# Mutational analysis of an antibody Fv against a DUF2703 protein

The target was a DUF2703 domain-containing protein from Bacillota. Its modelled binding site comprised a helical face carrying acidic and basic residues, an adjoining loop and neighbouring strands.

Target sequence: MKTLKIEWKHLDVEGETCDRCYDTGENLANEVKRLNRALQSKGIEVEWIETKLDDTQIPQSNMLLFNGVPIEDILNIEVSENYCDSCTTLLGAETYCRTVRYEGNEYEDIPAKAIRQAALKVMGIDEEPPAEKSCCSCNSSGCC

Starting Fv: VH: QITLKESGPTLVKPTQTLTLTCTVSGFSISHKKMHWIRQPPGKALEWLGVIHHNDKKYYNAAFMSRLTITKDNSKNQVVLTMNNMDPVDTATYYCARTAIGLLEFDYWGQGTLVTVSS VL: DIQMTQSPSSLSASVGDRVTITCKASQDIFKYLAWYQQKPGKAPKLLIYDAKKRHTGVPDRFSGSGYGTDFTFTISSLQPEDIATYFCQQTLEYPLTFGQGTKLEIK

Predicted structure:
């Protein structure tokens, strides 16, 4: 049984996090369920772990690491920062937090599609890109 | 310290509408999934539904036609409304939360028994 | 919907005994299972998540195992304060569903 471990690093202030981290965490948890379903026959188990960060570690907030490798290095995508209103509210100080540029768009929350692509690449599995079309976002209850 | 407290009527007549309020302290509901679950006396827990941080709602199909969950982030409150109550709806009603990315319940309210009888 | 079936429905054991409760899912839920303890008149308390991980503050006499459809909850050495009803819950998808419970009593 091979294991893929995905670490989600996020700011934590008394059990709360910022909006982009919340959304990244939800995307991650849902995609891990889909990946486990898809990769069961290949003997691969996917799990995620949460690493809570304090305010001295903001540059690492909203980071995903796949067996220790950041998603941006796996996908060769840019990381930037923008103003984080929810982080600023939590910390009481002007705060800038990570964004990723994926498929020509800047994302505050890391998309489920990027998480899937990175997971398959790290595990050496050919990606099955969907035909280009609109697809609903999936929550934990499988809306698609 | 985290607390969830259900409040509302404890006795409801058949056909009436039940409204329960979950008042939360110790965390903000704005970034949590907030659920309602009930337990008929001596029976298994029944999940009723959830409201997500972005106000998206999911309901158990068995109750979907008579169930509404809403929230007020400024008051840190989650509200259950259940129409057309029947004696079989007699149960202890709980609010509970799940953490980001999880579907197990790490904190529950104390519960409130709602009796439906004429 | 995923049905969760527990056995036994009730169980009597002596202090110090090893207690085992099982939970079966109607379809593959991988590791996505939680176990709860519920004492009379109280809300459930989370003990185990992801089939085998203990929640914070849970004593190590409580353990879980299983994957797929068949899951086991074990109390390695029963204590008097462990009198309760125990429930499993699948944590894979909505609607969230629970086992019917196992009432545990001390002989």
């Amino acid at each position: 049984m091979k294991t893929l471990k995905i670490e989600w690093k996020h700011l934590d202030v008394e059990g709360e996090t910022c909006d982009r981290c919340y959304d990244t965490g939800e995307n991650l948890a849902n995609e891990v369920k889909r990946l486990n379903r898809a990769l069961q026959s290949k003997g691969i188990e996917v799990e995620w772990i949460e690493t809570k960060l304090d305010d001295t570690q903001i540059p690492q907030s909203n980071m995903l690491l796949f067996n220790g490798v950041p998603i941006e290095d796996i996908l060769n995508i840019e990381v930037s920062e923008n103003y984080c209103d929810s982080c600023t509210t939590l910390l009481g100080a002007e705060t800038y937090c990570r964004t990723v540029r994926y498929e020509g768009n800047e994302y505050e929350d890391i998309p489920a599609k990027a998480i899937r692509q990175a997971a398959l690449k790290v595990m050496g599995i050919d990606e099955e890109p969907p035909a280009e079309k609109s697809c609903c976002s999936c929550n934990s209850s499988g809306c698609c | 310290q985290i607390t969830l407290k259900e409040s509302g009527p404890t006795l409801v007549k058949p056909t009436q509408t039940l409204t329960l309020t979950c008042t939360v302290s110790g965390f903000s509901i704005s970034h949590k999934k907030m659920h309602w679950i009930r337990q008929p006396p001596g029976k298994a827990l029944e999940w009723l539904g959830v409201i997500h941080h972005n106000d998206k709602k999911y309901y158990n199909a068995a109750f979907m036609s008579r169930l509404t969950i809403t929230k007020d982030n400024s008051k840190n409150q989650v509200v259950l409304t259940m129409n057309n109550m029947d004696p079989v709806d007699t149960a202890t009603y709980y609010c509970a939360r799940t953490a980001i990315g999880l579907l197990e319940f790490d904190y529950w309210g104390q519960g409130t028994l709602v009796t439906v009888s004429s | 919907d995923i049905q969760m079936t527990q056995s036994p429905s009730s169980l009597s054991a002596s202090v110090g005994d090893r207690v085992t409760i099982t939970c079966k899912a109607s379809q593959d839920i991988f590791k996505y299972l939680a176990w709860y303890q519920q004492k009379p008149g109280k809300a459930p308390k989370l003990l185990i998540y992801d089939a085998k991980k203990r929640h914070t503050g849970v004593p190590d006499r409580f353990s879980g195992s299983g994957y797929g459809t068949d899951f086991t909850f074990t109390i390695s050495s029963l204590q008097p304060e462990d009198i309760a009803t125990y429930f499993c819950q699948q944590t894979l998808e909505y609607p969230l569903t629970f086992g019917q419970g196992t009432k545990l009593e001390i002989k």

No experiments were performed; all structures and effects on binding were computational predictions. Binder residues are marked HC (heavy chain) or LC (light chain) and numbered sequentially along each chain. Each trial was built on and compared with the incumbent, the best design up to that point.

## 1. LC p.Phe30Glu

In terms of predicted binding, LC p.Phe30Glu was a step backward from the incumbent and was discarded. The CDR-L1 phenylalanine had rested against target Arg37 and Gln40, whereas the variant could not be placed reliably. Glutamate might have paired with the arginine, but a nearby opposite charge was apparently insufficient.

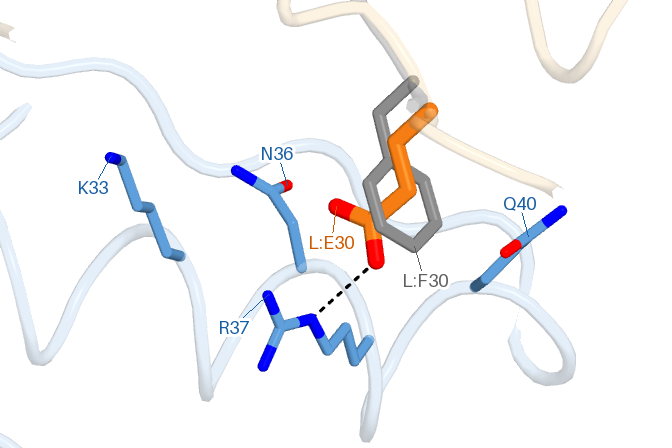
LC p.Phe30Glu (old side chain gray, new orange) with target Lys33, Asn36, Arg37 and Gln40 (blue). Each close-up shows one of several predicted models, with close polar atoms joined by dashes; only those that persist from model to model count as bonds in the text.

## 2. LC p.Thr91Tyr

In the modelled complex, LC p.Thr91Tyr was an affinity-reducing change, and the incumbent stood. This CDR-L3 threonine had hydrogen-bonded to target Lys33 through its backbone. Tyrosine offers the same backbone groups, so its bulk may have disturbed the loop, although no dependable pose was available to confirm this.

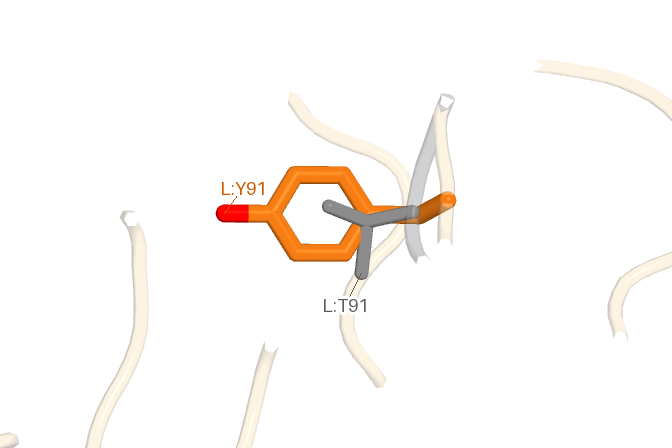
LC p.Thr91Tyr, superimposed on the earlier design's pose.

## 3. HC p.Lys33Glu and LC p.Tyr94Phe

Calculations indicated that HC p.Lys33Glu with LC p.Tyr94Phe disfavored complex formation, and neither was kept. HC Lys33 in CDR-H1 had formed a salt bridge with target Glu26, and LC Tyr94 in CDR-L3 had lain against target Ser141. The variant's placement was uncertain. Repulsion between glutamates was a plausible cause, but could not be separated from loss of the tyrosine hydroxyl.

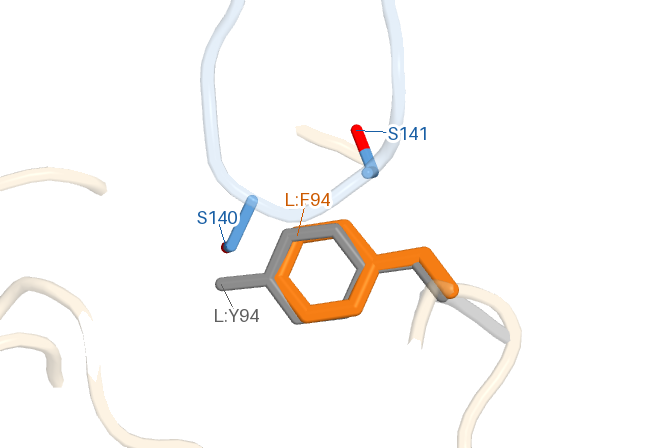
LC p.Tyr94Phe, superimposed on the earlier design's pose, with target Ser140 and Ser141.

## 4. HC p.Gly101Gln

What HC p.Gly101Gln did was sharply reduce predicted binding, so glycine was retained. The backbone of this CDR-H3 residue had hydrogen-bonded to target Glu26, and the variant yielded no trustworthy pose. Such a close approach to the helix probably left little room for a side chain.

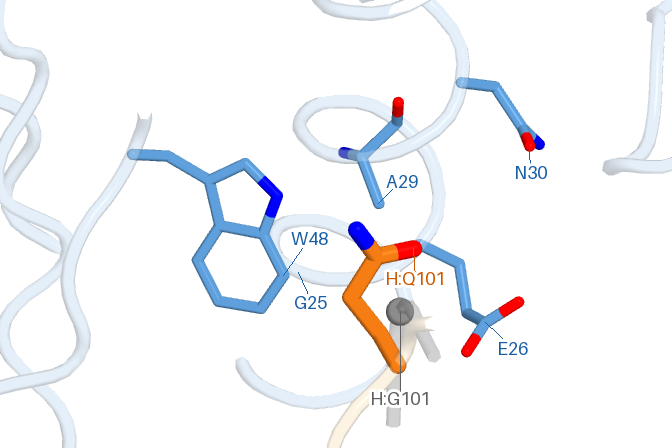
HC p.Gly101Gln, superimposed on the earlier design's pose, with target Gly25, Glu26, Ala29, Asn30 and Trp48.

## 5. HC p.His53Tyr and HC p.Tyr58Ile

The prediction for HC p.His53Tyr with HC p.Tyr58Ile was an improvement, and this CDR-H2 double mutant became the incumbent. Like the histidine, HC Tyr53 contacted target Tyr22 and hydrogen-bonded to target Asp23, but its larger ring also packed against target Asp19 and Asp23. HC His52 gained a hydrogen bond to target Tyr22.

HC Tyr58 had touched target Ser141, whereas isoleucine made no persistent contact. HC Leu103 and LC Tyr94 also lost their respective contacts with target Ser140 and Ser141. Fuller packing on the helix may have outweighed release of the target's C-terminal tail, although neither mutation was tested alone.

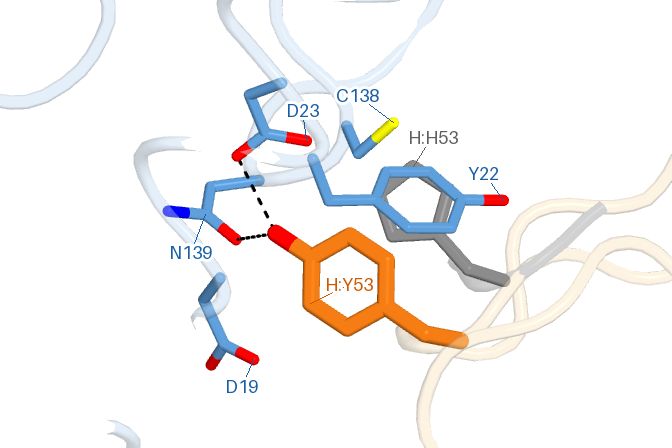
HC p.His53Tyr with target Asp19, Tyr22, Asp23, Cys138 and Asn139.

## 6. HC p.Lys33Asn and LC p.Thr91Ala

For HC p.Lys33Asn with LC p.Thr91Ala, the predicted call was greatly reduced binding, and both were dropped. The lysine had packed against target Glu26 and formed a salt bridge with it, while the threonine backbone had bonded to target Lys33. No reliable complex emerged. Short, neutral asparagine cannot supply that ion pair, but the alanine may also have contributed.

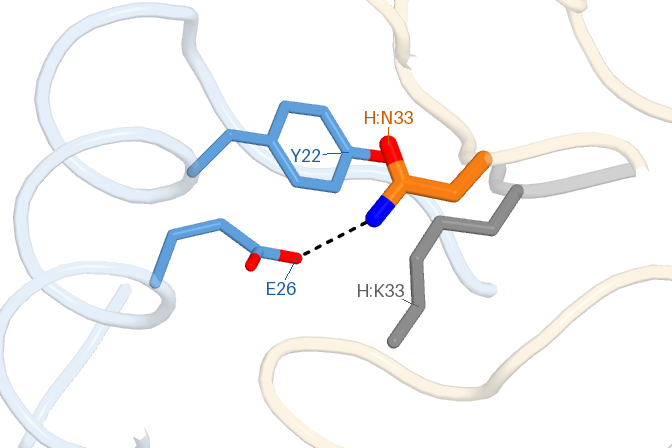
HC p.Lys33Asn with target Tyr22 and Glu26.

## 7. HC p.Lys32Arg and HC p.Ile100Leu

In computed binding, HC p.Lys32Arg with HC p.Ile100Leu was a large step backward, leaving the incumbent in place. The CDR-H1 lysine had hydrogen-bonded to the backbone of target Gly15, and the CDR-H3 isoleucine had nestled among target Trp8, Tyr22, Gly25 and Glu26. The new contacts could not be established. Because charge and hydrophobicity were preserved, side-chain shape seemed to matter at one or both positions.

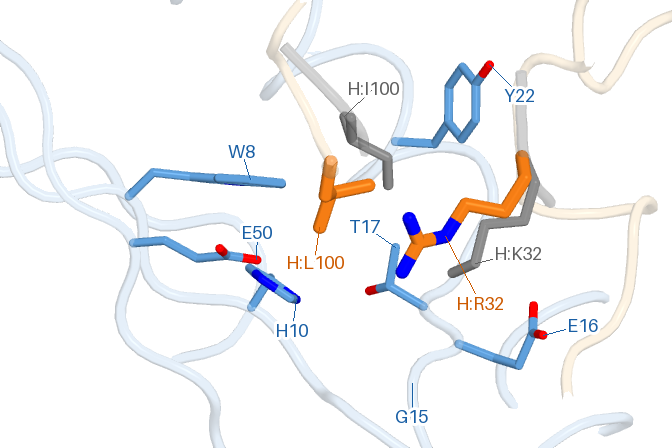
HC p.Ile100Leu and HC p.Lys32Arg, superimposed on the earlier design's pose, with target residues including Trp8, Gly15 and Tyr22.

## 8. HC p.His52Asp and LC p.Asp28Lys

Combining HC p.His52Asp with LC p.Asp28Lys was a strongly affinity-reducing change in the model and was not carried forward. HC His52 had hydrogen-bonded to target Tyr22, while LC Asp28 in CDR-L1 had no stable partner on the target. The variant lacked a convincing pose. Aspartate may have broken that bond and been repelled by target Glu26, though an effect of the LC charge reversal could not be excluded.

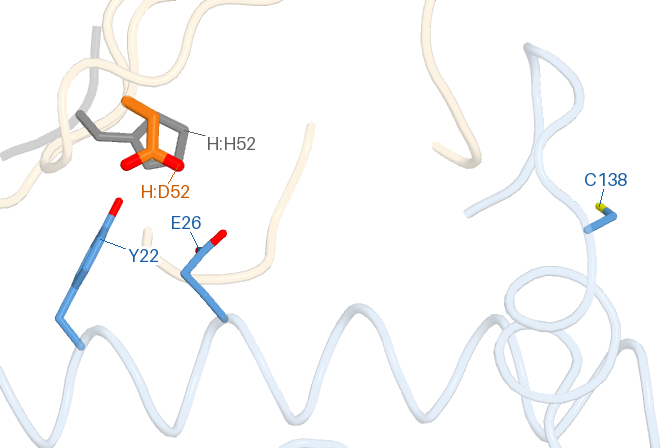
HC p.His52Asp with target Tyr22, Glu26 and Cys138.

## 9. HC p.Leu102Arg

Calculations indicated that HC p.Leu102Arg strongly favored complex formation, and it joined the incumbent. Both leucine and arginine at this CDR-H3 position lay against target Trp48, so the contacts alone did not explain the gain. Arginine can form a cation–π interaction with tryptophan and might also complement the acidic residues on that strand, but both explanations remained inferences.

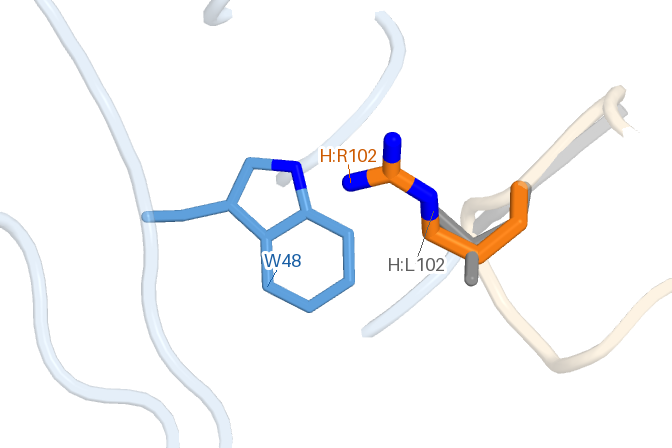
HC p.Leu102Arg with target Trp48.

## 10. HC p.Ser28Arg and HC p.Gly101Pro

The joint effect of HC p.Ser28Arg and HC p.Gly101Pro was to cut predicted binding severely, and the pair was rejected. At HC position 28 in CDR-H1, both residues only grazed target Glu16. Proline contacted target Trp8, Gly25, Ala29 and Trp48, but lacked glycine's backbone hydrogen bond to target Glu26, consistent with its missing amide hydrogen.

HC His31 exchanged a hydrogen bond to target Asp19 for a backbone bond to target Tyr22, and LC Asp28 gained a hydrogen bond to target Gln40. However, HC Lys33 lost its packing against target Glu26, and HC His52 its bond to target Tyr22. The added contacts apparently did not compensate for this disruption.

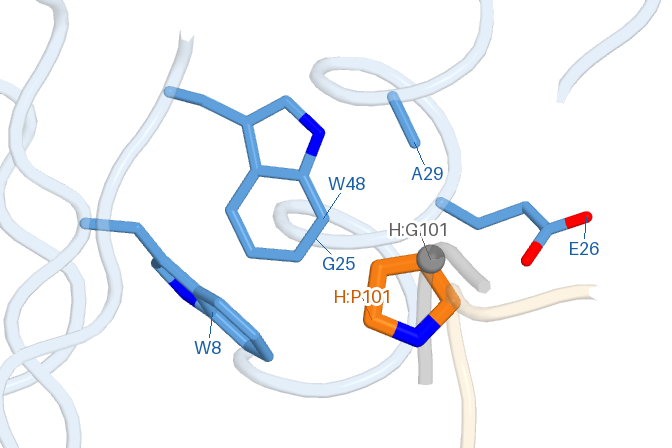
HC p.Gly101Pro with target Trp8, Gly25, Glu26, Ala29 and Trp48.

## 11. HC p.Ile100Asn and LC p.Lys53Tyr

The prediction for HC p.Ile100Asn with LC p.Lys53Tyr was a major setback, and the incumbent was unchanged. LC Lys53 in CDR-L2 had made no lasting contact, and the variant's binding mode was unresolved. Polar asparagine was probably ill suited to isoleucine's place beside target Trp8 and Tyr22. Together with trial 7, this suggested a need for both hydrophobicity and shape, although neither trial isolated the position.

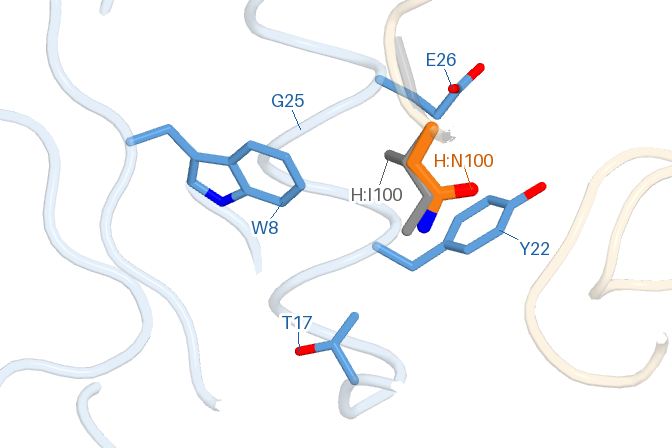
HC p.Ile100Asn, superimposed on the earlier design's pose, with target Trp8, Thr17, Tyr22, Gly25 and Glu26.

## 12. LC p.Phe30Asn

For LC p.Phe30Asn, the predicted call was enhanced binding, and the variant became the incumbent. Phenylalanine had leaned on target Arg37 and Gln40, whereas asparagine merely brushed target Asn36 and Gln40. The contacts did not account for the gain. Given the glutamate result in trial 1, this polar edge may suit a small neutral amide better than a ring or a negative charge.

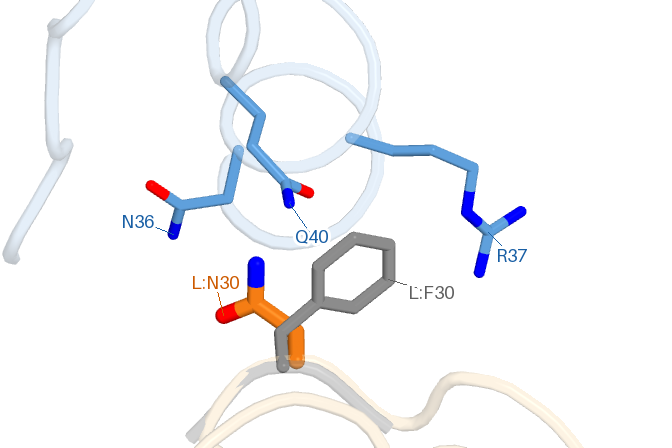
LC p.Phe30Asn with target Asn36, Arg37 and Gln40.

## 13. HC p.Tyr53Met and LC p.Leu92Gln

In terms of expected binding, HC p.Tyr53Met with LC p.Leu92Gln fell far behind the incumbent and was discarded. Methionine still touched target Asp19 and Tyr22, but lost both packing and hydrogen bonding with target Asp23. The CDR-L3 glutamine kept the backbone bond to target Lys33 without leucine's packing against it. Either loss could have mattered, and a new hydrogen bond from HC His31 to target Glu16 did not appear to compensate.

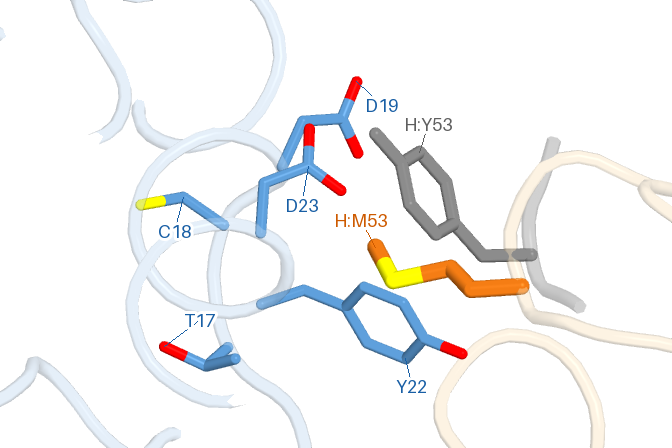
HC p.Tyr53Met with target Thr17, Cys18, Asp19, Tyr22 and Asp23.

## 14. HC p.Gly101Leu

HC p.Gly101Leu was modelled as a strongly affinity-reducing change and was not retained. Glycine had provided the backbone bond to target Glu26, and the leucine variant could not be positioned with confidence. Similar outcomes for glutamine and the proline-containing variant suggested that glycine's small size or backbone flexibility mattered more than side-chain polarity.

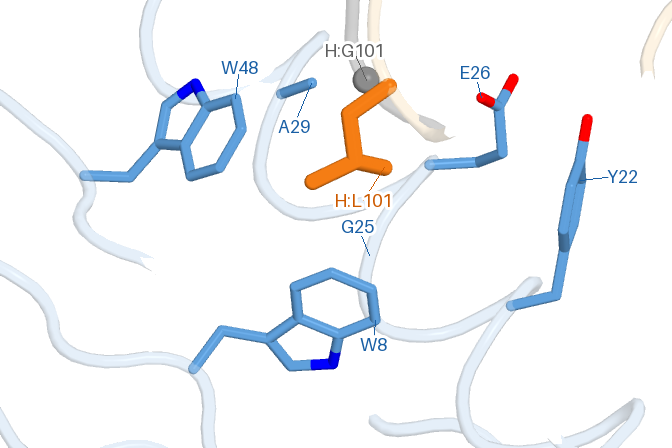
HC p.Gly101Leu with target Trp8, Tyr22, Gly25, Glu26, Ala29 and Trp48.

## Final design and interface preferences

The best design came from trial 12 and carried HC p.His53Tyr, HC p.Tyr58Ile, HC p.Leu102Arg and LC p.Phe30Asn. Its predicted binding was far better than that of the starting Fv, and its interface was modelled with confidence.

Final Fv: VH: QITLKESGPTLVKPTQTLTLTCTVSGFSISHKKMHWIRQPPGKALEWLGVIHYNDKKIYNAAFMSRLTITKDNSKNQVVLTMNNMDPVDTATYYCARTAIGRLEFDYWGQGTLVTVSS VL: DIQMTQSPSSLSASVGDRVTITCKASQDINKYLAWYQQKPGKAPKLLIYDAKKRHTGVPDRFSGSGYGTDFTFTISSLQPEDIATYFCQQTLEYPLTFGQGTKLEIK

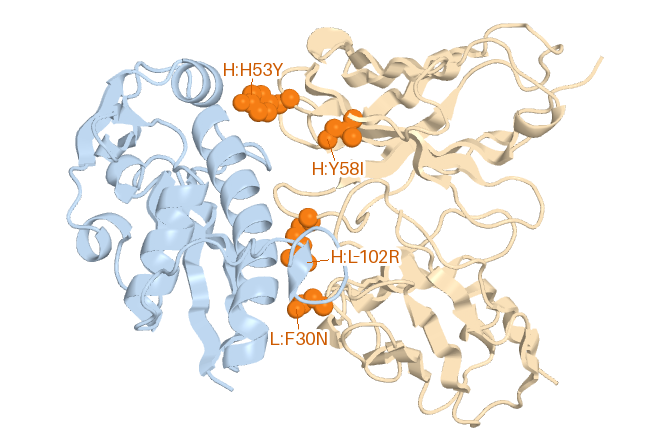
The final complex, with the target pale blue, the binder pale orange and side chains differing from the start as orange spheres.

In CDR-H3, the predictions favored hydrophobic HC Ile100 beside target Trp8 and Tyr22, HC Gly101 with its backbone bonded to target Glu26, and cationic HC Arg102 against target Trp48. Around this core they favored a positive HC Lys33 for target Glu26, and hydrogen-bonding rings at HC His52 and HC Tyr53 for target Tyr22 and Asp23. Of these positions, only HC 101 and 102 were mutated alone.

On the light chain, they favored small, neutral LC Asn30, with LC Thr91 and LC Leu92 holding target Lys33. The final model also placed LC Tyr32 against target Lys33 and Asn36 and framework LC Tyr67 against target Gln40, while LC Lys31 and LC Lys53 formed salt bridges with target Glu45 and Glu47, respectively.

The predictions argued against replacing HC Gly101, or introducing a bulky ring at LC 91 or an acid at LC 30. More tentatively, they disfavored altering HC Ile100 or placing negative charge near target Glu26.